The target is a HEPN domain-containing protein from Sphingomonas.

Target sequence: MSRTDGRAYARHLIDAAQHFLQSAVADYAPMTTEHRYYWTAISIELALKAWLSLVGFTDDQMRRTVGHDLAIARSLAEIEGLSFPDAAEPVLTLVHPFYMQGGFRRPNDVEWPAALLAQTLPFLTAFYAAISDTIAAVPPESVSAPATPT

Starting minibinder sequence: MTIKEKAQELIDEIEKEIKINPSDDLEFVLDLAKRIKEHSDDPRLRELVKLVKIHYDILVEFQ

Computed backbone of the complex, before any changes:
Amino acid sequence: MSRTDGRAYARHLIDAAQHFLQSAVADYAPMTTEHRYYWTAISIELALKAWLSLVGFTDDQMRRTVGHDLAIARSLAEIEGLSFPDAAEPVLTLVHPFYMQGGFRRPNDVEWPAALLAQTLPFLTAFYAAISDTIAAVPPESVSAPATPT
Amino acid sequence: MTIKEKAQELIDEIEKEIKINPSDDLEFVLDLAKRIKEHSDDPRLRELVKLVKIHYDILVEFQ
Repeated sequence: MSRTDGRAYARHLIDAAQHFLQSAVADYAPMTTEHRYYWTAISIELALKAWLSLVGFTDDQMRRTVGHDLAIARSLAEIEGLSFPDAAEPVLTLVHPFYMQGGFRRPNDVEWPAALLAQTLPFLTAFYAAISDTIAAVPPESVSAPATPT
Repeated sequence: MTIKEKAQELIDEIEKEIKINPSDDLEFVLDLAKRIKEHSDDPRLRELVKLVKIHYDILVEFQ
């Protein structure tokens, strides 16, 4: 098992997660609040998959077992030692059924509360920064077997 | 390439994919690409076009 390949992919995924989150909250005129929630959901998926890649999941394993199921991604990441921020739970709960089912449909009656997203931003930002720091701390030459399968 | 041209290129690609594999998520991404084209005088949107492309690629790769 190559931790170097998993570490590089994890870096790619967490950088993309941070970029999607930053863009979701920027003042871009074309983006509606629903677009911002969708891109926040993408950022959560990418961050959770970054952790899974770091701990040894391949892209194929993640695609087959997780797909776009944020609940499964979160559960697997927590089994692997990641702690999802409680403050982000309401956003995760709100987006999950729409994200998994392809349900960010244009004609929906969901209220996408801007205030809830804004309140969640600092916690997701800190969460992704912690994942990024952990990835940066893994030395490429000391890759070893996974510590404990679960 | 200008932002308008990049956005139009992406619109064309997404519309082609929708004809093959209709998807509400692809329609959502198409809407954003069209909105970027309509606001293409903001140079910051060059980064937004790149992220829309990544979003589109994620959707296609899921299939």

None of these binders was made or assayed, so every structure and every effect on binding is a prediction.

The first design combined D24V, L45Q and F62Q, and predicted affinity fell. On binder helix 2, D24 had formed a salt bridge with target R105, which valine traded for packing against R106. On helix 3, Q45 kept the leucine's contact with target P30 but lost Y28, while Q62 added a hydrogen bond to target H68. The losses probably outweighed that gain, and the starting sequence remained the current lead.

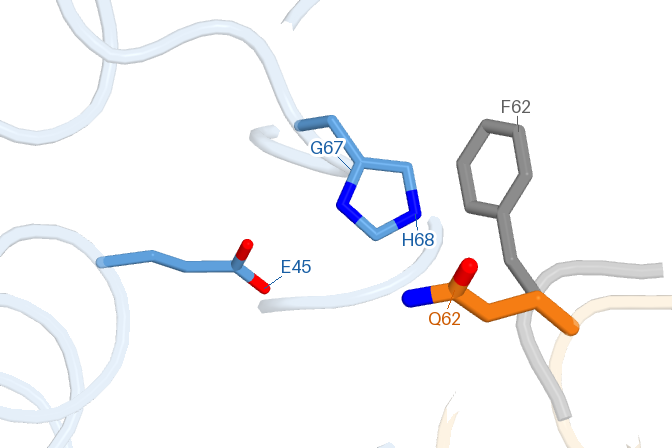
F62Q beside target E45, G67 and H68, with the old side chain in gray, the new one in orange and target residues in blue. Throughout, dashed lines are the polar contacts of just the one model drawn; only those that persist from model to model count as bonds in the text.

F28Y, L51F and L59F together were strongly disfavored by the calculation. Binder F28 had rested against target E34, H35, Y38 and F104, and L51 against target H19, F20 and W39, while L59 only grazed target Y38. Each mutation added bulk, so crowding is plausible, but there was no reliable model of the complex to show it.

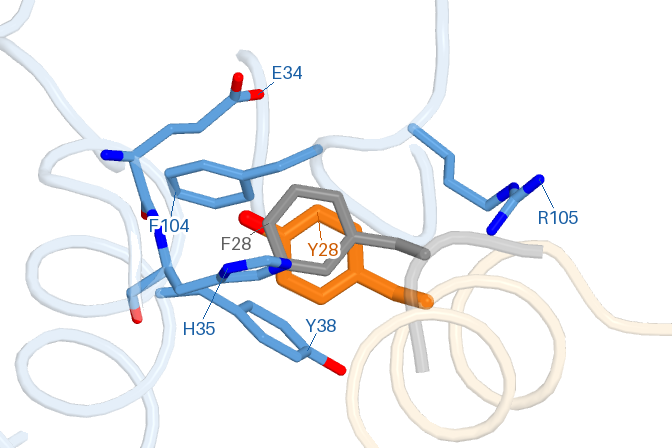
F28Y among target E34, H35, Y38, F104 and R105.

With L51A and F62E, predicted affinity rose. The alanine still touched target H19 and W39, though it no longer reached F20. The glutamate replaced aromatic packing on target H68 with a hydrogen bond, a natural pairing of carboxylate and imidazole. Either mutation could have supplied the gain, and both were carried forward in the current lead.

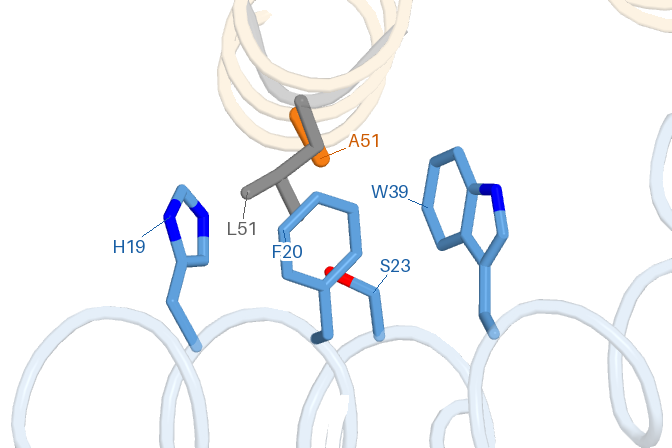
L51A facing target H19, F20, S23 and W39.

The helix 3 pair L48A and H55L was predicted to be highly damaging. Binder L48 had spanned target Y28, P30, M31 and W39, of which alanine retained only Y28. Leucine at 55 could not reproduce the histidine's hydrogen bonds to target Y38 and W39, and it also lost I42. Helix 2 was affected too: binder D25 lost its hydrogen bond to target Y38, and L32 and I36 came away from target P30.

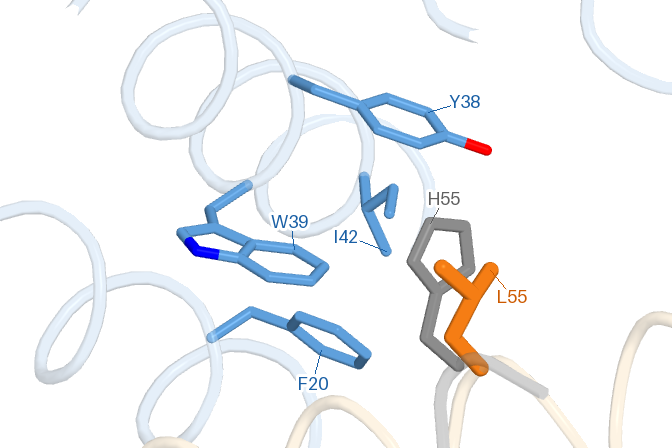
H55L with target F20, Y38, W39 and I42.

Predicted affinity fell steeply with F28L and L45F. In the current lead, binder F28 lay against target E34, H35 and Y38, and L45 against Y28 and P30 in a target loop. The variant could not be placed with confidence, leaving it unclear whether removing one ring or adding the other mattered more.

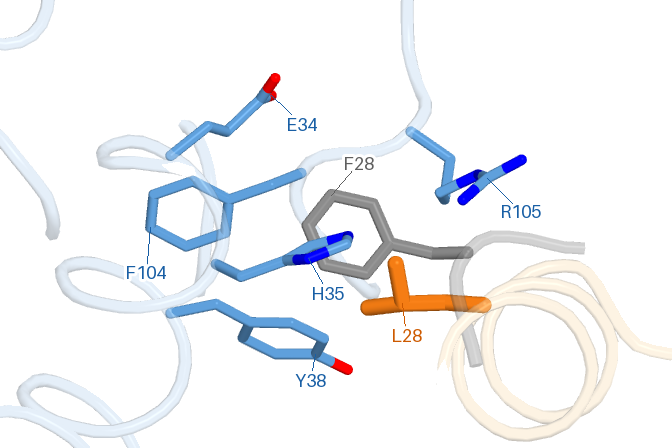
F28L near target E34, H35, Y38, F104 and R105.

The calculation strongly disfavored F28V with E47Y. Valine kept contact with target Y38 but fell short of E34 and H35, whereas binder position 47 only skimmed target H19 and Y28 with either side chain. The short, branched valine was therefore the likelier cause, although it was not tried alone.

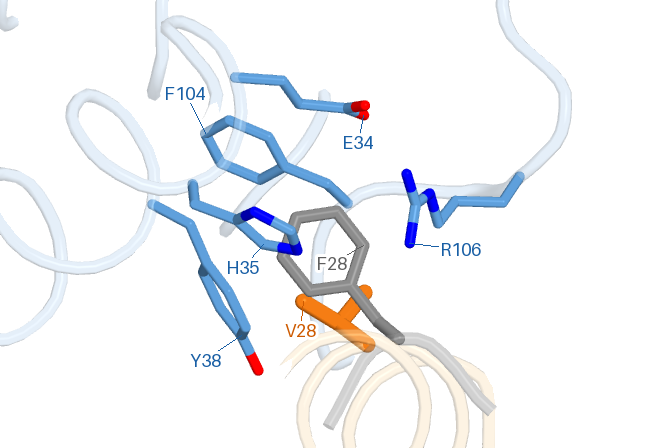
F28V alongside target E34, H35, Y38, F104 and R106.

A design carrying R35T, A51L and E62Y was predicted to be very damaging. It shortened a side chain that had leaned on target P30 and H35, restored bulk beside target H19 and W39, and removed the carboxylate bonded to target H68. No dependable binding geometry emerged, so the new contacts could not be assessed.

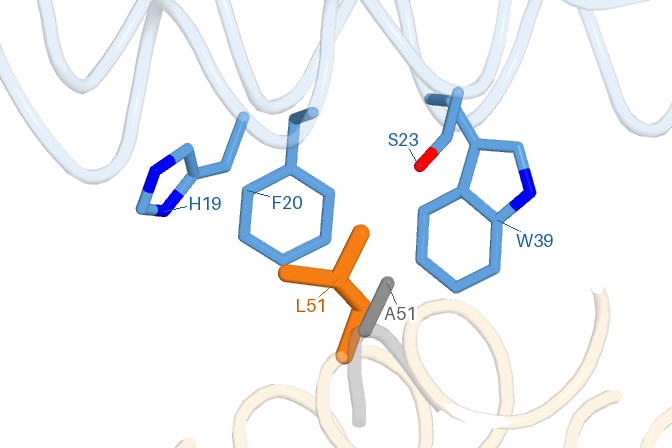
A51L beside target H19, F20, S23 and W39.

R44K, A51L and V52E lowered predicted affinity. Binder R44 had hydrogen-bonded to the backbone of target D27 and lain against Y28, but lysine hardly reached either. L51 touched the same target residues as the alanine. E52 gave up most of the valine's contact with target W39, whose largely nonpolar indole is probably a poor neighbor for a carboxylate. Binder H39 also lost target A29.

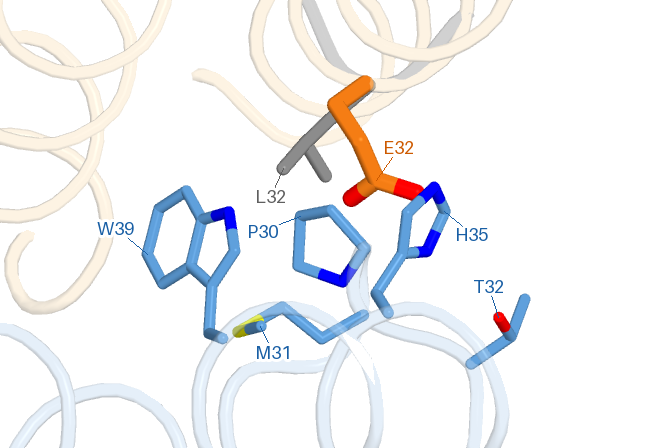
L32E, laid onto the earlier design's pose, with target P30, M31, T32, H35 and W39.

Between those two designs came L32E, L45F and K50S, a combination heavily disfavored by the calculation. Binder L32 had nestled among target P30, M31, H35 and W39, where burying a charge would probably be costly, whereas K50 had only brushed target H19. As in the other design containing L45F, the binder's placement was uncertain, so L32E could not be singled out.

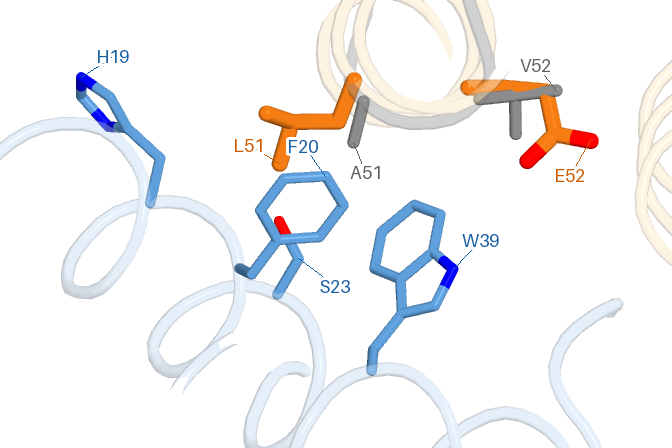
A51L and V52E near target H19, F20, S23 and W39.

Combining H39N, A51L and E62F made predicted affinity fall sharply. N39 kept target P30 but lost A29, and F62 packed against target H68 without the glutamate's hydrogen bond. L51 regained target F20, and binder R44 exchanged its hydrogen bond to the target D27 backbone for a salt bridge. This design reversed both earlier accepted mutations, which likely explains part of the drop.

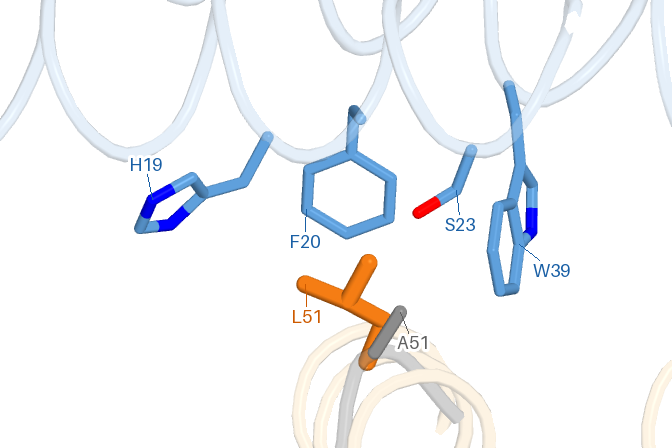
A51L set against target H19, F20, S23 and W39.

F28I, I36F and R44T were predicted to be severely damaging. Binder F28 had covered target E34, H35 and Y38, I36 had touched target P30, and R44 had engaged target D27 and Y28. Isoleucine and threonine have less reach than the residues they replaced, but without a trustworthy bound structure the cause remained unresolved.

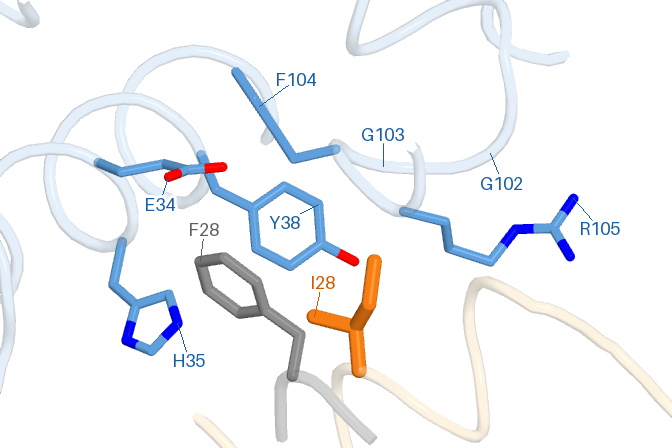
F28I with target E34, H35, Y38 and the stretch from G102 to R105.

The next design, H39F with A51H and H55F, was strongly disfavored by the calculation. F39 preserved the contacts with target A29 and P30, while H51 gained a hydrogen bond to target S23 but lost W39. F55 packed against target F20, Y38 and I42 as histidine had, yet could not hydrogen-bond to Y38 or W39. Alongside H55L, this suggested that the imidazole's polarity mattered, although binder R44, L48 and I54 lost contacts too.

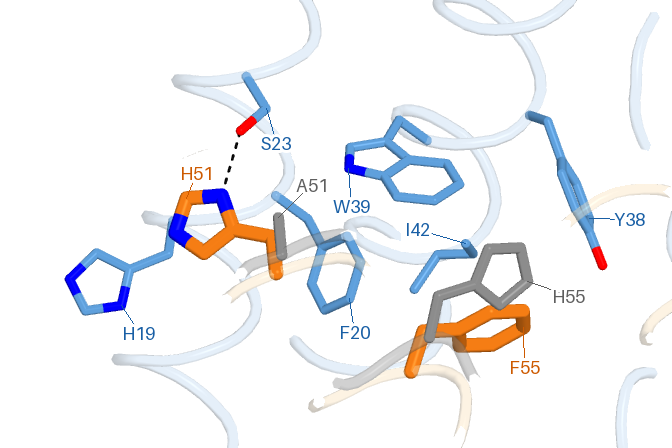
H55F and A51H among target H19, F20, S23, Y38, W39 and I42.

Predicted affinity fell with L32Q, H39D and A51V. Of the leucine's partners on the target, Q32 retained only W39, and D39 scarcely met target P30. Binder I36, R44 and L48 lost contacts with target P30, D27 and Y28, respectively, though L48 picked up target A29. V51 added target F20 and S23, apparently too little to offset the looser hold on the loop.

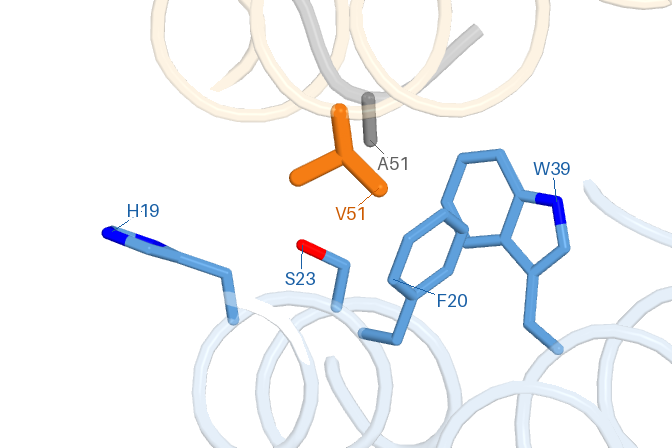
A51V facing target H19, F20, S23 and W39.

F28W, L32Y and I36V, on successive turns of helix 2, were predicted to be highly damaging. They enlarged the side chains facing target H35, Y38 and W39 and trimmed one that had touched target P30. The larger rings may not have fitted, but the modelled complex was too uncertain to tell.

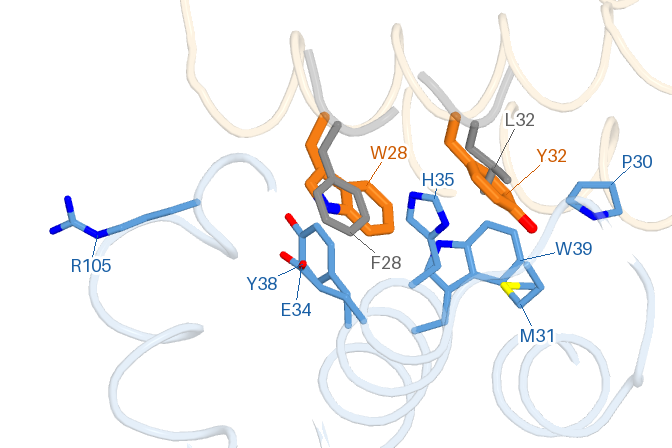
F28W and L32Y with target P30, M31, E34, H35, Y38, W39 and R105.

E17R, V52A and V60K were favored by the calculation. A52 still packed against target W39, and binder positions 17 and 60 made no consistent target contact before or after. The contacts did not explain the gain, which might reflect the added positive charge or alanine's preference for helices. All three mutations passed into the current lead.

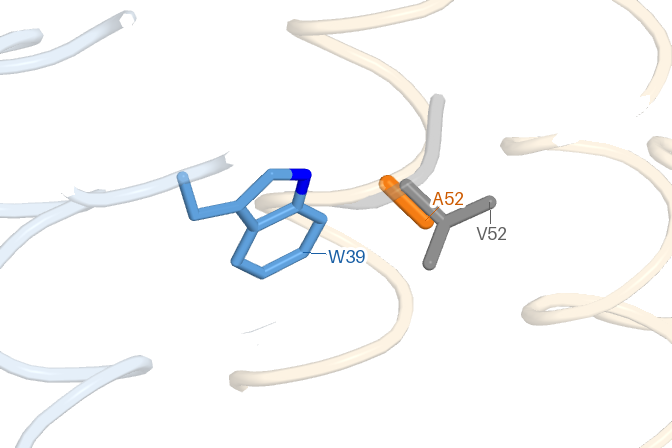
V52A next to target W39.

Adding F28L, V29A and S40A was predicted to be advantageous, and this design became the current lead. Binder F28 had most recently touched target H35, Y38 and R105; leucine kept Y38 and met G103 and R106. Binder positions 29 and 40 had no persistent target contact in either form. Binder D24 and D31 gained packing against target R105 and H35, respectively, and E47 gained a hydrogen bond to target H19, while some contacts with target Y28 and P30 disappeared. F28L had fared badly alongside L45F, so its effect evidently could not be judged apart from the surrounding sequence.

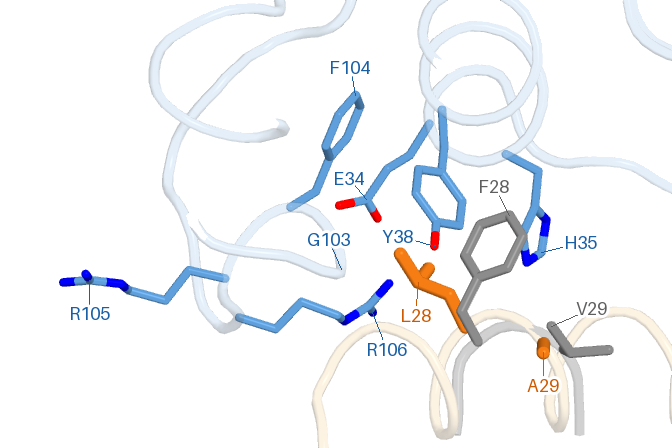
F28L and V29A with target E34, H35, Y38 and the stretch from G103 to R106.

With A52V, I58D and E62K, predicted affinity fell a long way. V52 still touched target W39, but D58 abandoned the isoleucine's hydrophobic contact with target F20, and K62 lay against target H68 without a hydrogen bond. Farther off, binder D24 lost its hydrogen bond to the target R106 backbone, and L28 and L48 lost target G103 and P30, respectively. The mutations at 58 and 62 seemed the likelier causes, though neither was isolated.

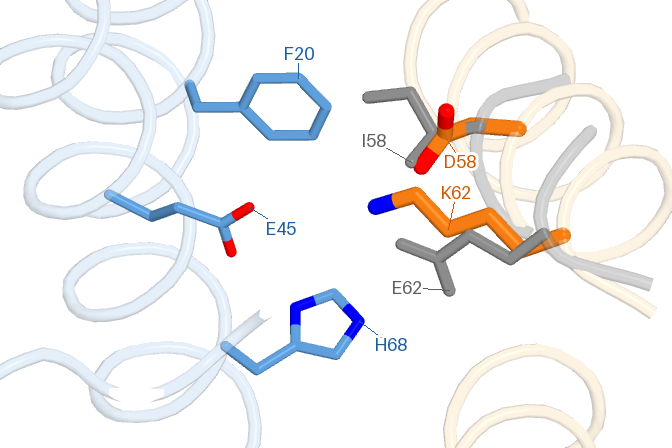
E62K and I58D near target F20, E45 and H68.

The best design overall carried E17R, F28L, V29A, S40A, L51A, V52A, V60K and E62 in place of F62. Its predicted affinity was far above that of the start, and its interface was modelled with confidence.

Final sequence: MTIKEKAQELIDEIEKRIKINPSDDLELALDLAKRIKEHADDPRLRELVKAAKIHYDILKEEQ

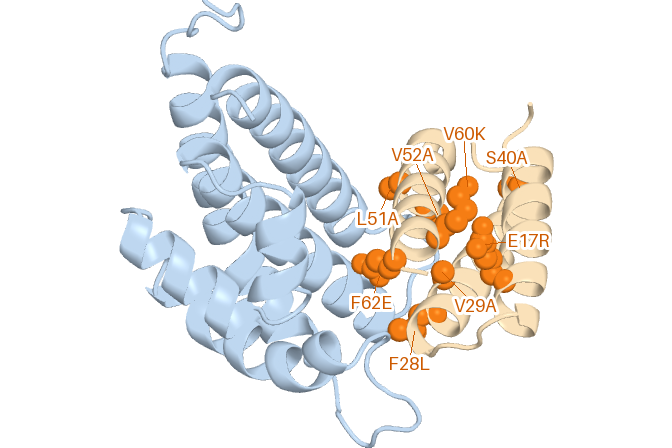
The whole final complex, with the target in pale blue, the binder in pale orange and side chains that differ from the start as orange spheres.

The predictions favored a hydrophobic binder face over target F20, W39 and the loop from Y28 to M31, built from binder L32, L45, L48, I54 and I58, with small alanines at 51 and 52 beside target W39. They also favored specific polar pairings: binder H55 and D25 with target Y38, D24 and D25 with the backbone of target R106 and G103, D31 with target H35, E47 with target H19, and E62 with target H68. At binder position 28, phenylalanine served in the earlier leads and leucine in the best design.

The calculation disfavored designs that put polar or charged side chains at binder positions 32, 45, 52 or 58, made H55 nonpolar, shortened L48, replaced H39, R44 or E62, enlarged 45 or 51, or placed a beta-branched residue or larger ring at 28. Because every design combined mutations, these preferences are inferences from groups of changes.